# Swaps in an antibody Fv against a YraN family protein

The target is a YraN family protein from Bacteroidota.

Target sequence: MDYRLYEKHAAAYLRNNHCEVLAENYRRSRTQIDVVARKNGVLIVAEVKYRKHGGLPEGLISHGQKERIHREIGPLMVKYHCNEWQLLLFFYRAKSFVPEIIDLEC

Starting Fv, each chain numbered sequentially: VH: QVQLVQSGAEVKKPGESVKVSCKASGYTFTRIGMHWVRQAPGQGLEWMGWIYSPDGTTQYNEKFKGRVTITADKSTSTAYMELSSLRSEDTAVYYCARLRGSGSYWGQGTTVTVSS VL: DIQMTQSPSSLSASVGDRVTITCKASQNINSYLAWYQQKPGKAPKLLISSANTRQSGVPSRFSGSGSGTDFTLTISSLQPEDFATYFCQQEYRFLYTFGQGTKVEIK

Every structure and binding outcome here is predicted, and nothing is measured.

## Heavy-chain L99T, light-chain S50W

Problem: What do L99T in CDR-H3 and S50W in CDR-L2 do?

Solution: The pair scores far above the start and is kept. Heavy-chain T99 retains leucine's backbone hydrogen bond to target N83. Light-chain W50 trades serine's hydrogen bond to target N40 for packing against it. The broad ring may bury more surface, though neither swap is tested alone.

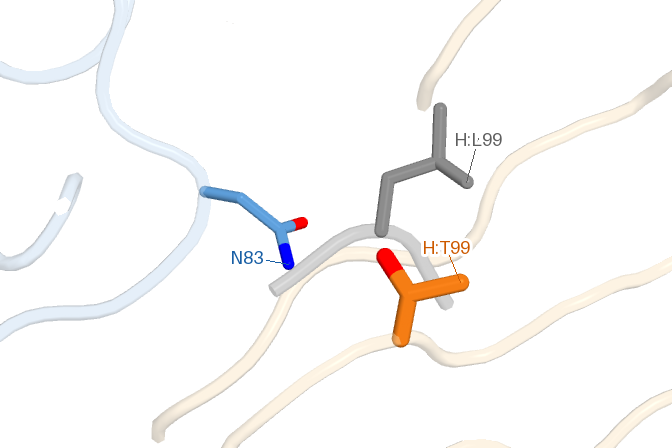
Heavy-chain L99T beside target N83, with the old side chain gray, the new one orange and the target blue. These views use one predicted model apiece and draw its polar contacts as dashes; only those that persist from model to model count as bonds in the text.

## Heavy-chain Q59V, light-chain E91N

Problem: How do Q59V in CDR-H2 and E91N in CDR-L3 fare?

Solution: They come out ahead of the best design so far in the prediction and carry forward. Heavy-chain V59 rests against target V78, as glutamine does. Light-chain E91 only grazes target H81, whereas N91 hydrogen-bonds to target N40, suggesting that a short, neutral amide suits this loop.

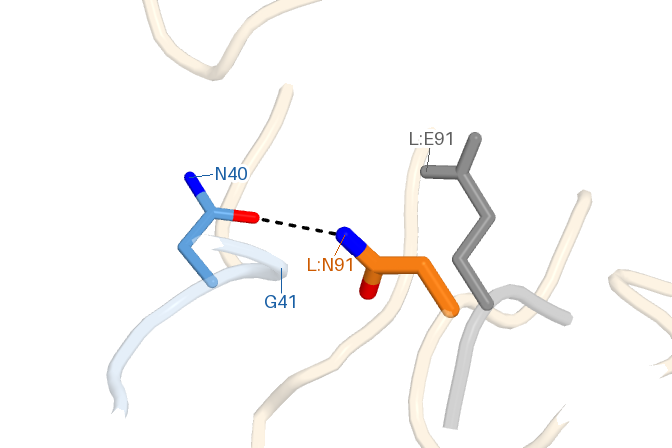
Light-chain E91N with target N40 and G41.

## Heavy-chain V59Q, light-chain N91D/Y92N

Problem: What happens with V59Q in CDR-H2 and N91D/Y92N in CDR-L3?

Solution: This trial scores far below the best design so far and is dropped. Heavy-chain Q59 still meets target V78, and light-chain N92 replaces tyrosine's packing against target R38 with a hydrogen bond. Light-chain D91 loses the bond to target N40, its backbone bonding to R38 instead. That loss is a plausible cause, but it is not isolated.

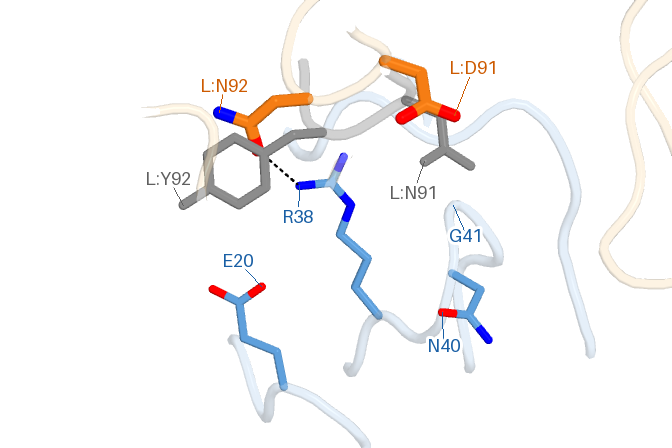
Light-chain N91D/Y92N with target E20, R38, N40 and G41.

## Light-chain N91Y/F94I

Problem: How does CDR-L3 respond to N91Y/F94I?

Solution: The pair is predicted to be harmful and is set aside. Light-chain Y91 still hydrogen-bonds to target N40 and also leans against it. Light-chain I94 keeps a backbone bond to target H81 but loses phenylalanine's packing against H81 and C82. The missing ring at 94 or the added bulk at 91 could be responsible.

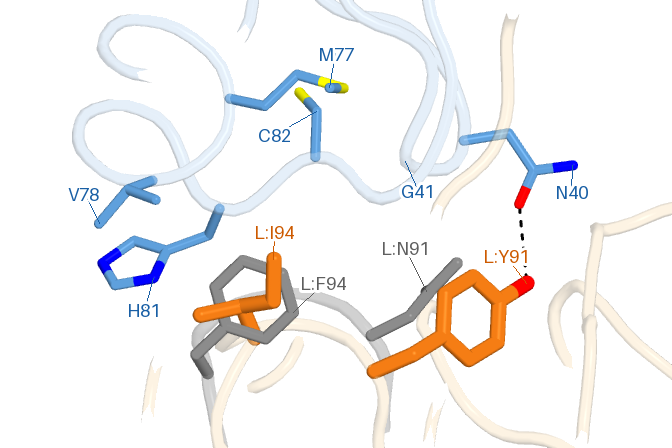
Light-chain N91Y/F94I near target N40, H81 and C82.

## Heavy-chain G33R, light-chain N91F/R93E

Problem: What follows from G33R in CDR-H1 with N91F/R93E in CDR-L3?

Solution: The design comes out far behind in the prediction and is discarded. Heavy-chain G33 pairs backbones with target N83, while R33 also reaches target W85 and forms a salt bridge with E84. Light-chain F91 and E93 give up target N40 and H81, respectively, for backbone bonds to N83. The Fv shifts, perhaps to accommodate the larger side chains, and heavy-chain R31 loses its hold on target W85 and D103.

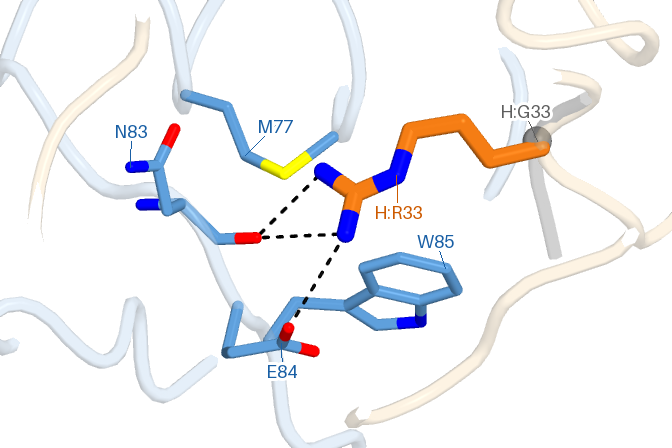
Heavy-chain G33R near target N83, E84 and W85, with the old binder overlaid on the new pose.

## Heavy-chain I32S/G33A, light-chain L95P

Problem: What is the effect of I32S/G33A in CDR-H1 plus L95P in CDR-L3?

Solution: Together they are predicted to be helpful and join the best design so far. Heavy-chain S32 touches target E84, as isoleucine does. Heavy-chain A33 keeps the backbone bond to target N83 and adds packing, so its methyl may fill a small gap. Neither residue at light-chain 95 makes steady target contact. Nearby, heavy-chain T99 gains hydrogen bonds to target N83 and E84, while heavy-chain R100 loses its salt bridge to E84.

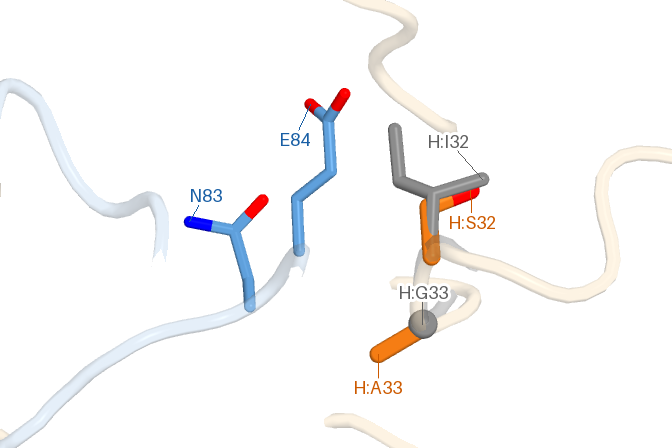
Heavy-chain I32S/G33A with target N83 and E84.

## Heavy-chain R31H/R100N

Problem: What do R31H in CDR-H1 and R100N in CDR-H3 change?

Solution: The trial scores about level with the best design so far, which stays. Heavy-chain H31 lacks arginine's salt bridge to target D103 but keeps its contacts with W85 and E105. Heavy-chain R100 only brushes target E84, while N100 hydrogen-bonds to target N83 and neighbouring heavy-chain T99 loses its bonds. Gains and losses may cancel.

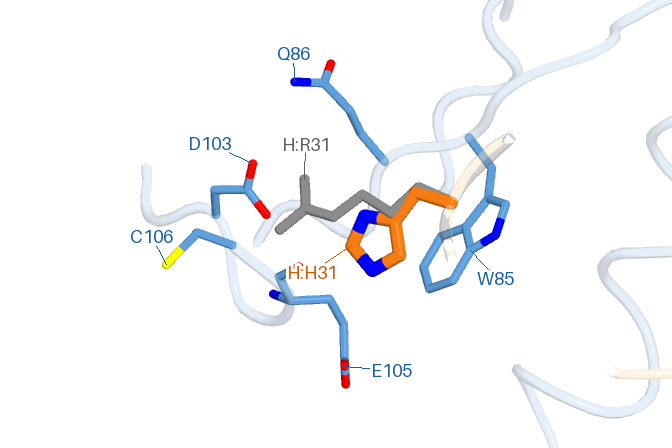
Heavy-chain R31H with target W85, D103 and E105.

## Heavy-chain R31K/R100L

Problem: How do the same positions take R31K/R100L?

Solution: These swaps are predicted to be harmless but are not adopted. Heavy-chain K31, though positive, misses the salt bridge to target D103 while retaining the backbone bond and packing with W85. Heavy-chain L100 bonds to target N83 through its backbone. Neither arginine appears essential.

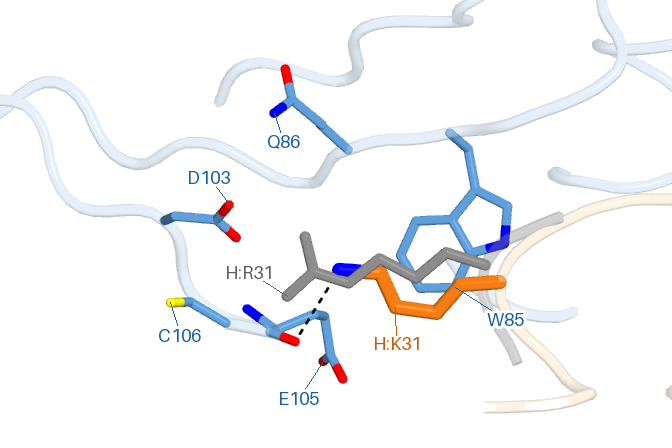
Heavy-chain R31K near target W85, D103 and E105.

## Heavy-chain R31N/R100N/G101H

Problem: Where does R31N in CDR-H1 with R100N/G101H in CDR-H3 land?

Solution: It comes out roughly even in the prediction and is not kept. Heavy-chain N31 holds target W85 but releases D103 and E105. Heavy-chain N100 lies against target E84, and heavy-chain H101 adds a side-chain hydrogen bond to glycine's backbone bond with E84. Bonds lost from heavy-chain H35 and T99 may offset these gains.

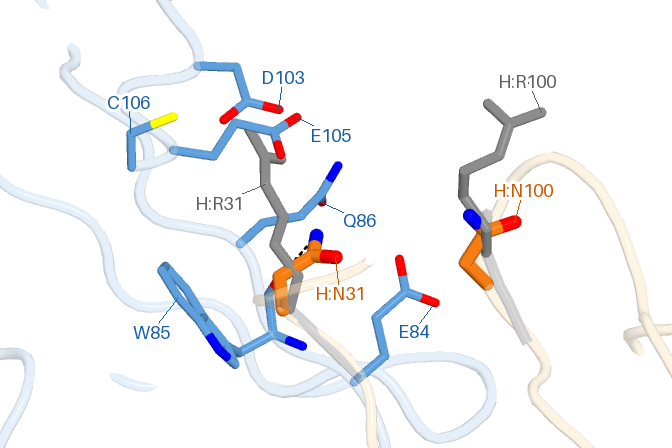
Heavy-chain R31N/R100N with target E84, W85, D103 and E105.

## Heavy-chain R31V, light-chain Y92N

Problem: What comes of R31V in CDR-H1 and Y92N in CDR-L3?

Solution: The design scores about the same, so nothing carries forward. Heavy-chain V31 keeps only the backbone bond and packing with target W85, which seem to matter more than charge. Light-chain N92 again exchanges packing for a hydrogen bond to target R38. Its tolerance here points to heavy-chain V59Q or light-chain N91D as the source of their shared trial's large drop.

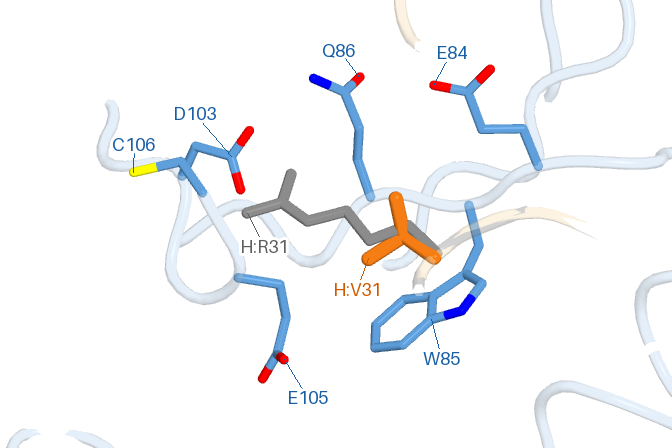
Heavy-chain R31V beside target W85, D103 and E105.

## Heavy-chain S32A, light-chain Y92M

Problem: How do S32A in CDR-H1 and Y92M in CDR-L3 compare with the best design so far?

Solution: They roughly tie with it in the prediction and are left out. Heavy-chain A32 meets target E84 as serine does. Light-chain M92 loses the ring's packing against target R38 but preserves the backbone bond, which needs no particular side chain.

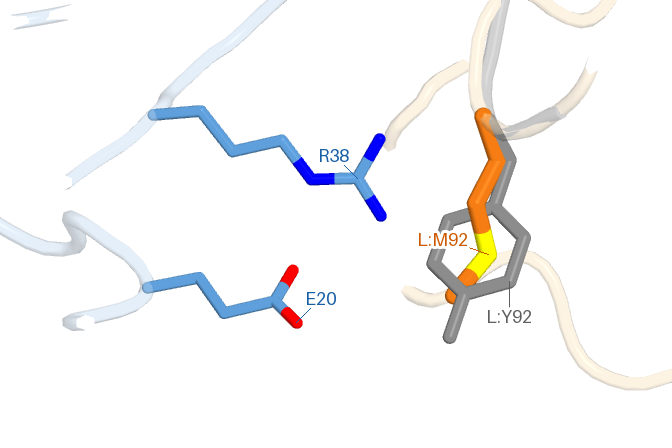
Light-chain Y92M with target E20 and R38.

## Heavy-chain R100T, light-chain Y32N

Problem: What results from R100T in CDR-H3 and Y32N in CDR-L1?

Solution: The pair is predicted to be neutral and is not retained. Heavy-chain T100, like arginine, hardly reaches target E84. Light-chain Y32 hydrogen-bonds to target E20 and R38 and covers R38 through N40, whereas N32 bonds only to the N40 backbone. The contacts do not explain why this loss costs so little.

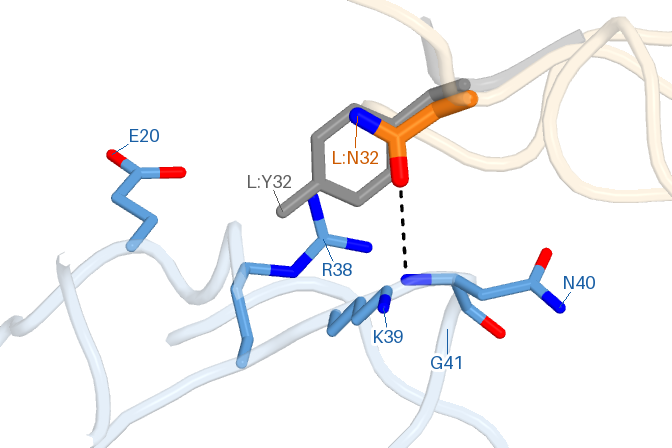
Light-chain Y32N with target E20, R38, K39 and N40.

## Heavy-chain A33T/H35N

Problem: What does A33T/H35N do in CDR-H1?

Solution: It scores on a par with the best design so far, which stands. Heavy-chain T33 keeps alanine's contacts, reaches target M77 and adds a hydrogen bond to the target N83 backbone. Heavy-chain N35 largely withdraws from N83, which histidine both touches and bonds to. One swap may compensate for the other.

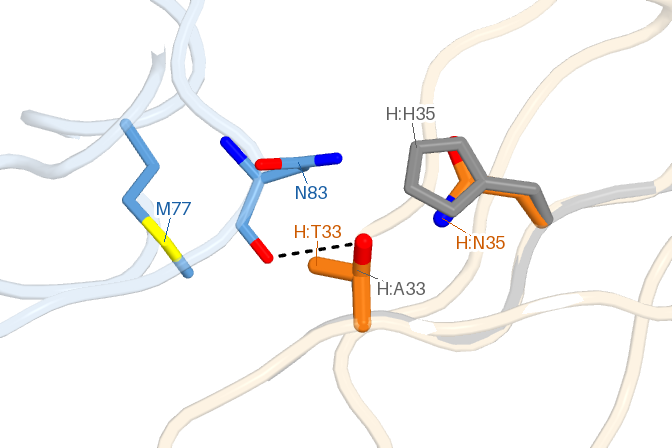
Heavy-chain A33T/H35N with target M77 and N83.

## Heavy-chain W50A/D55E

Problem: How does W50A/D55E in CDR-H2 turn out?

Solution: It is predicted to be very harmful and is rejected. Heavy-chain W50 covers target M77, V78 and N83 and hydrogen-bonds to the C82 backbone, while alanine makes no lasting contact. Heavy-chain D55 skims target G74 and P75, but E55 meets target H70 and R71 as the pose moves. Losing the large ring against this hydrophobic patch is the likelier cause, though the swaps are not separated.

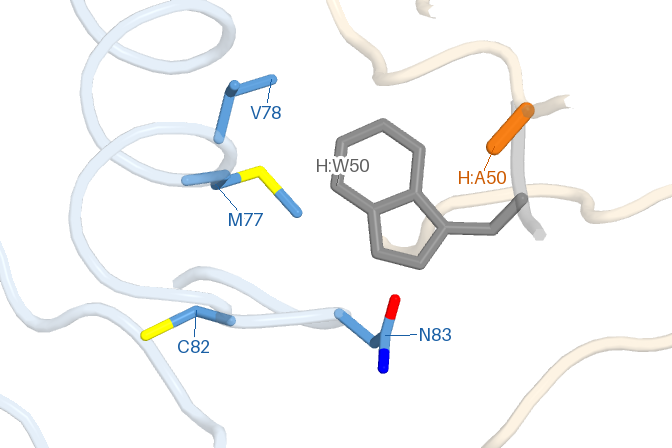
Heavy-chain W50A with target M77, V78, C82 and N83.

## Heavy-chain T57R, light-chain Y92N

Problem: What happens with T57R in CDR-H2 and Y92N in CDR-L3?

Solution: The prediction comes out about even, and neither swap is kept. Heavy-chain R57 extends threonine's contact with target G74 to P75 and V78. Light-chain N92 once more bonds to target R38 in place of tyrosine's packing. Wider coverage of the helix brings no evident net gain.

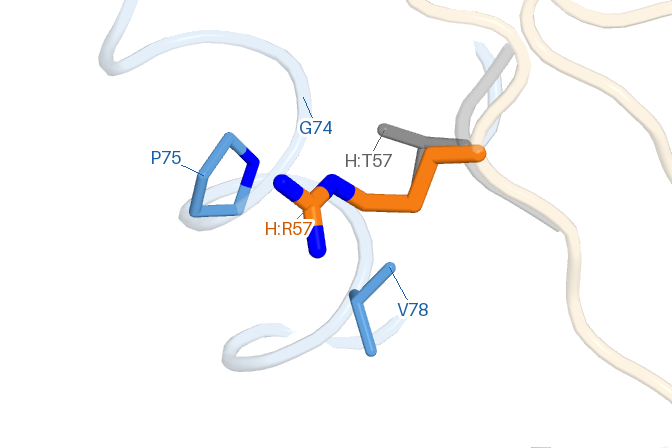
Heavy-chain T57R with target G74, P75 and V78.

## The resulting design

The overall best carries heavy-chain I32S/G33A/Q59V/L99T and light-chain S50W/E91N/L95P. It scores far above the start, with a confidently predicted interface.

Its sequence: VH: QVQLVQSGAEVKKPGESVKVSCKASGYTFTRSAMHWVRQAPGQGLEWMGWIYSPDGTTVYNEKFKGRVTITADKSTSTAYMELSSLRSEDTAVYYCARTRGSGSYWGQGTTVTVSS VL: DIQMTQSPSSLSASVGDRVTITCKASQNINSYLAWYQQKPGKAPKLLISWANTRQSGVPSRFSGSGSGTDFTLTISSLQPEDFATYFCQQNYRFPYTFGQGTKVEIK

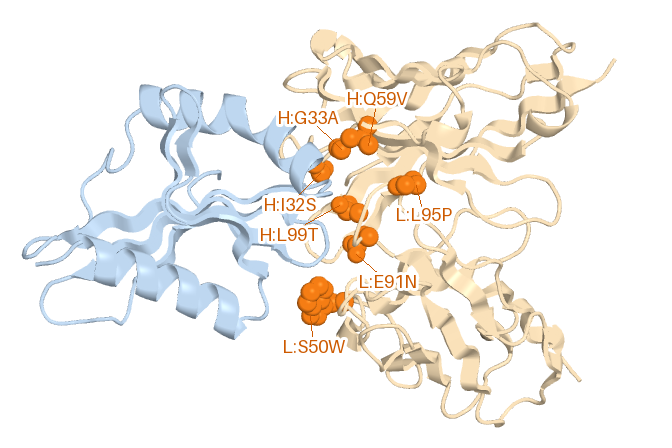
The whole complex, with the target pale blue, the binder pale orange and the changed side chains as orange spheres.

## What does this target want from a binder?

The predictions favor aromatic cover for the target's helix and the loop after it: heavy-chain W50 and Y52 around target M77, and light-chain F94 against target V78, H81 and C82. Along target N83 to W85, they favor backbone bonds from heavy-chain 31 and 33, a small alanine or threonine at 33, and hydrogen bonding from CDR-H3. At target N40, they favor light-chain N91's neutral amide alongside light-chain W50's ring.

Heavy-chain 31 and 100 and light-chain 92 accept varied side chains, and the salt bridge to target D103 appears dispensable. Because the swaps come in groups, the warnings are inferences: avoid stripping the rings from heavy-chain 50 or light-chain 94, placing arginine at heavy-chain 33, or putting an acidic or aromatic residue at light-chain 91.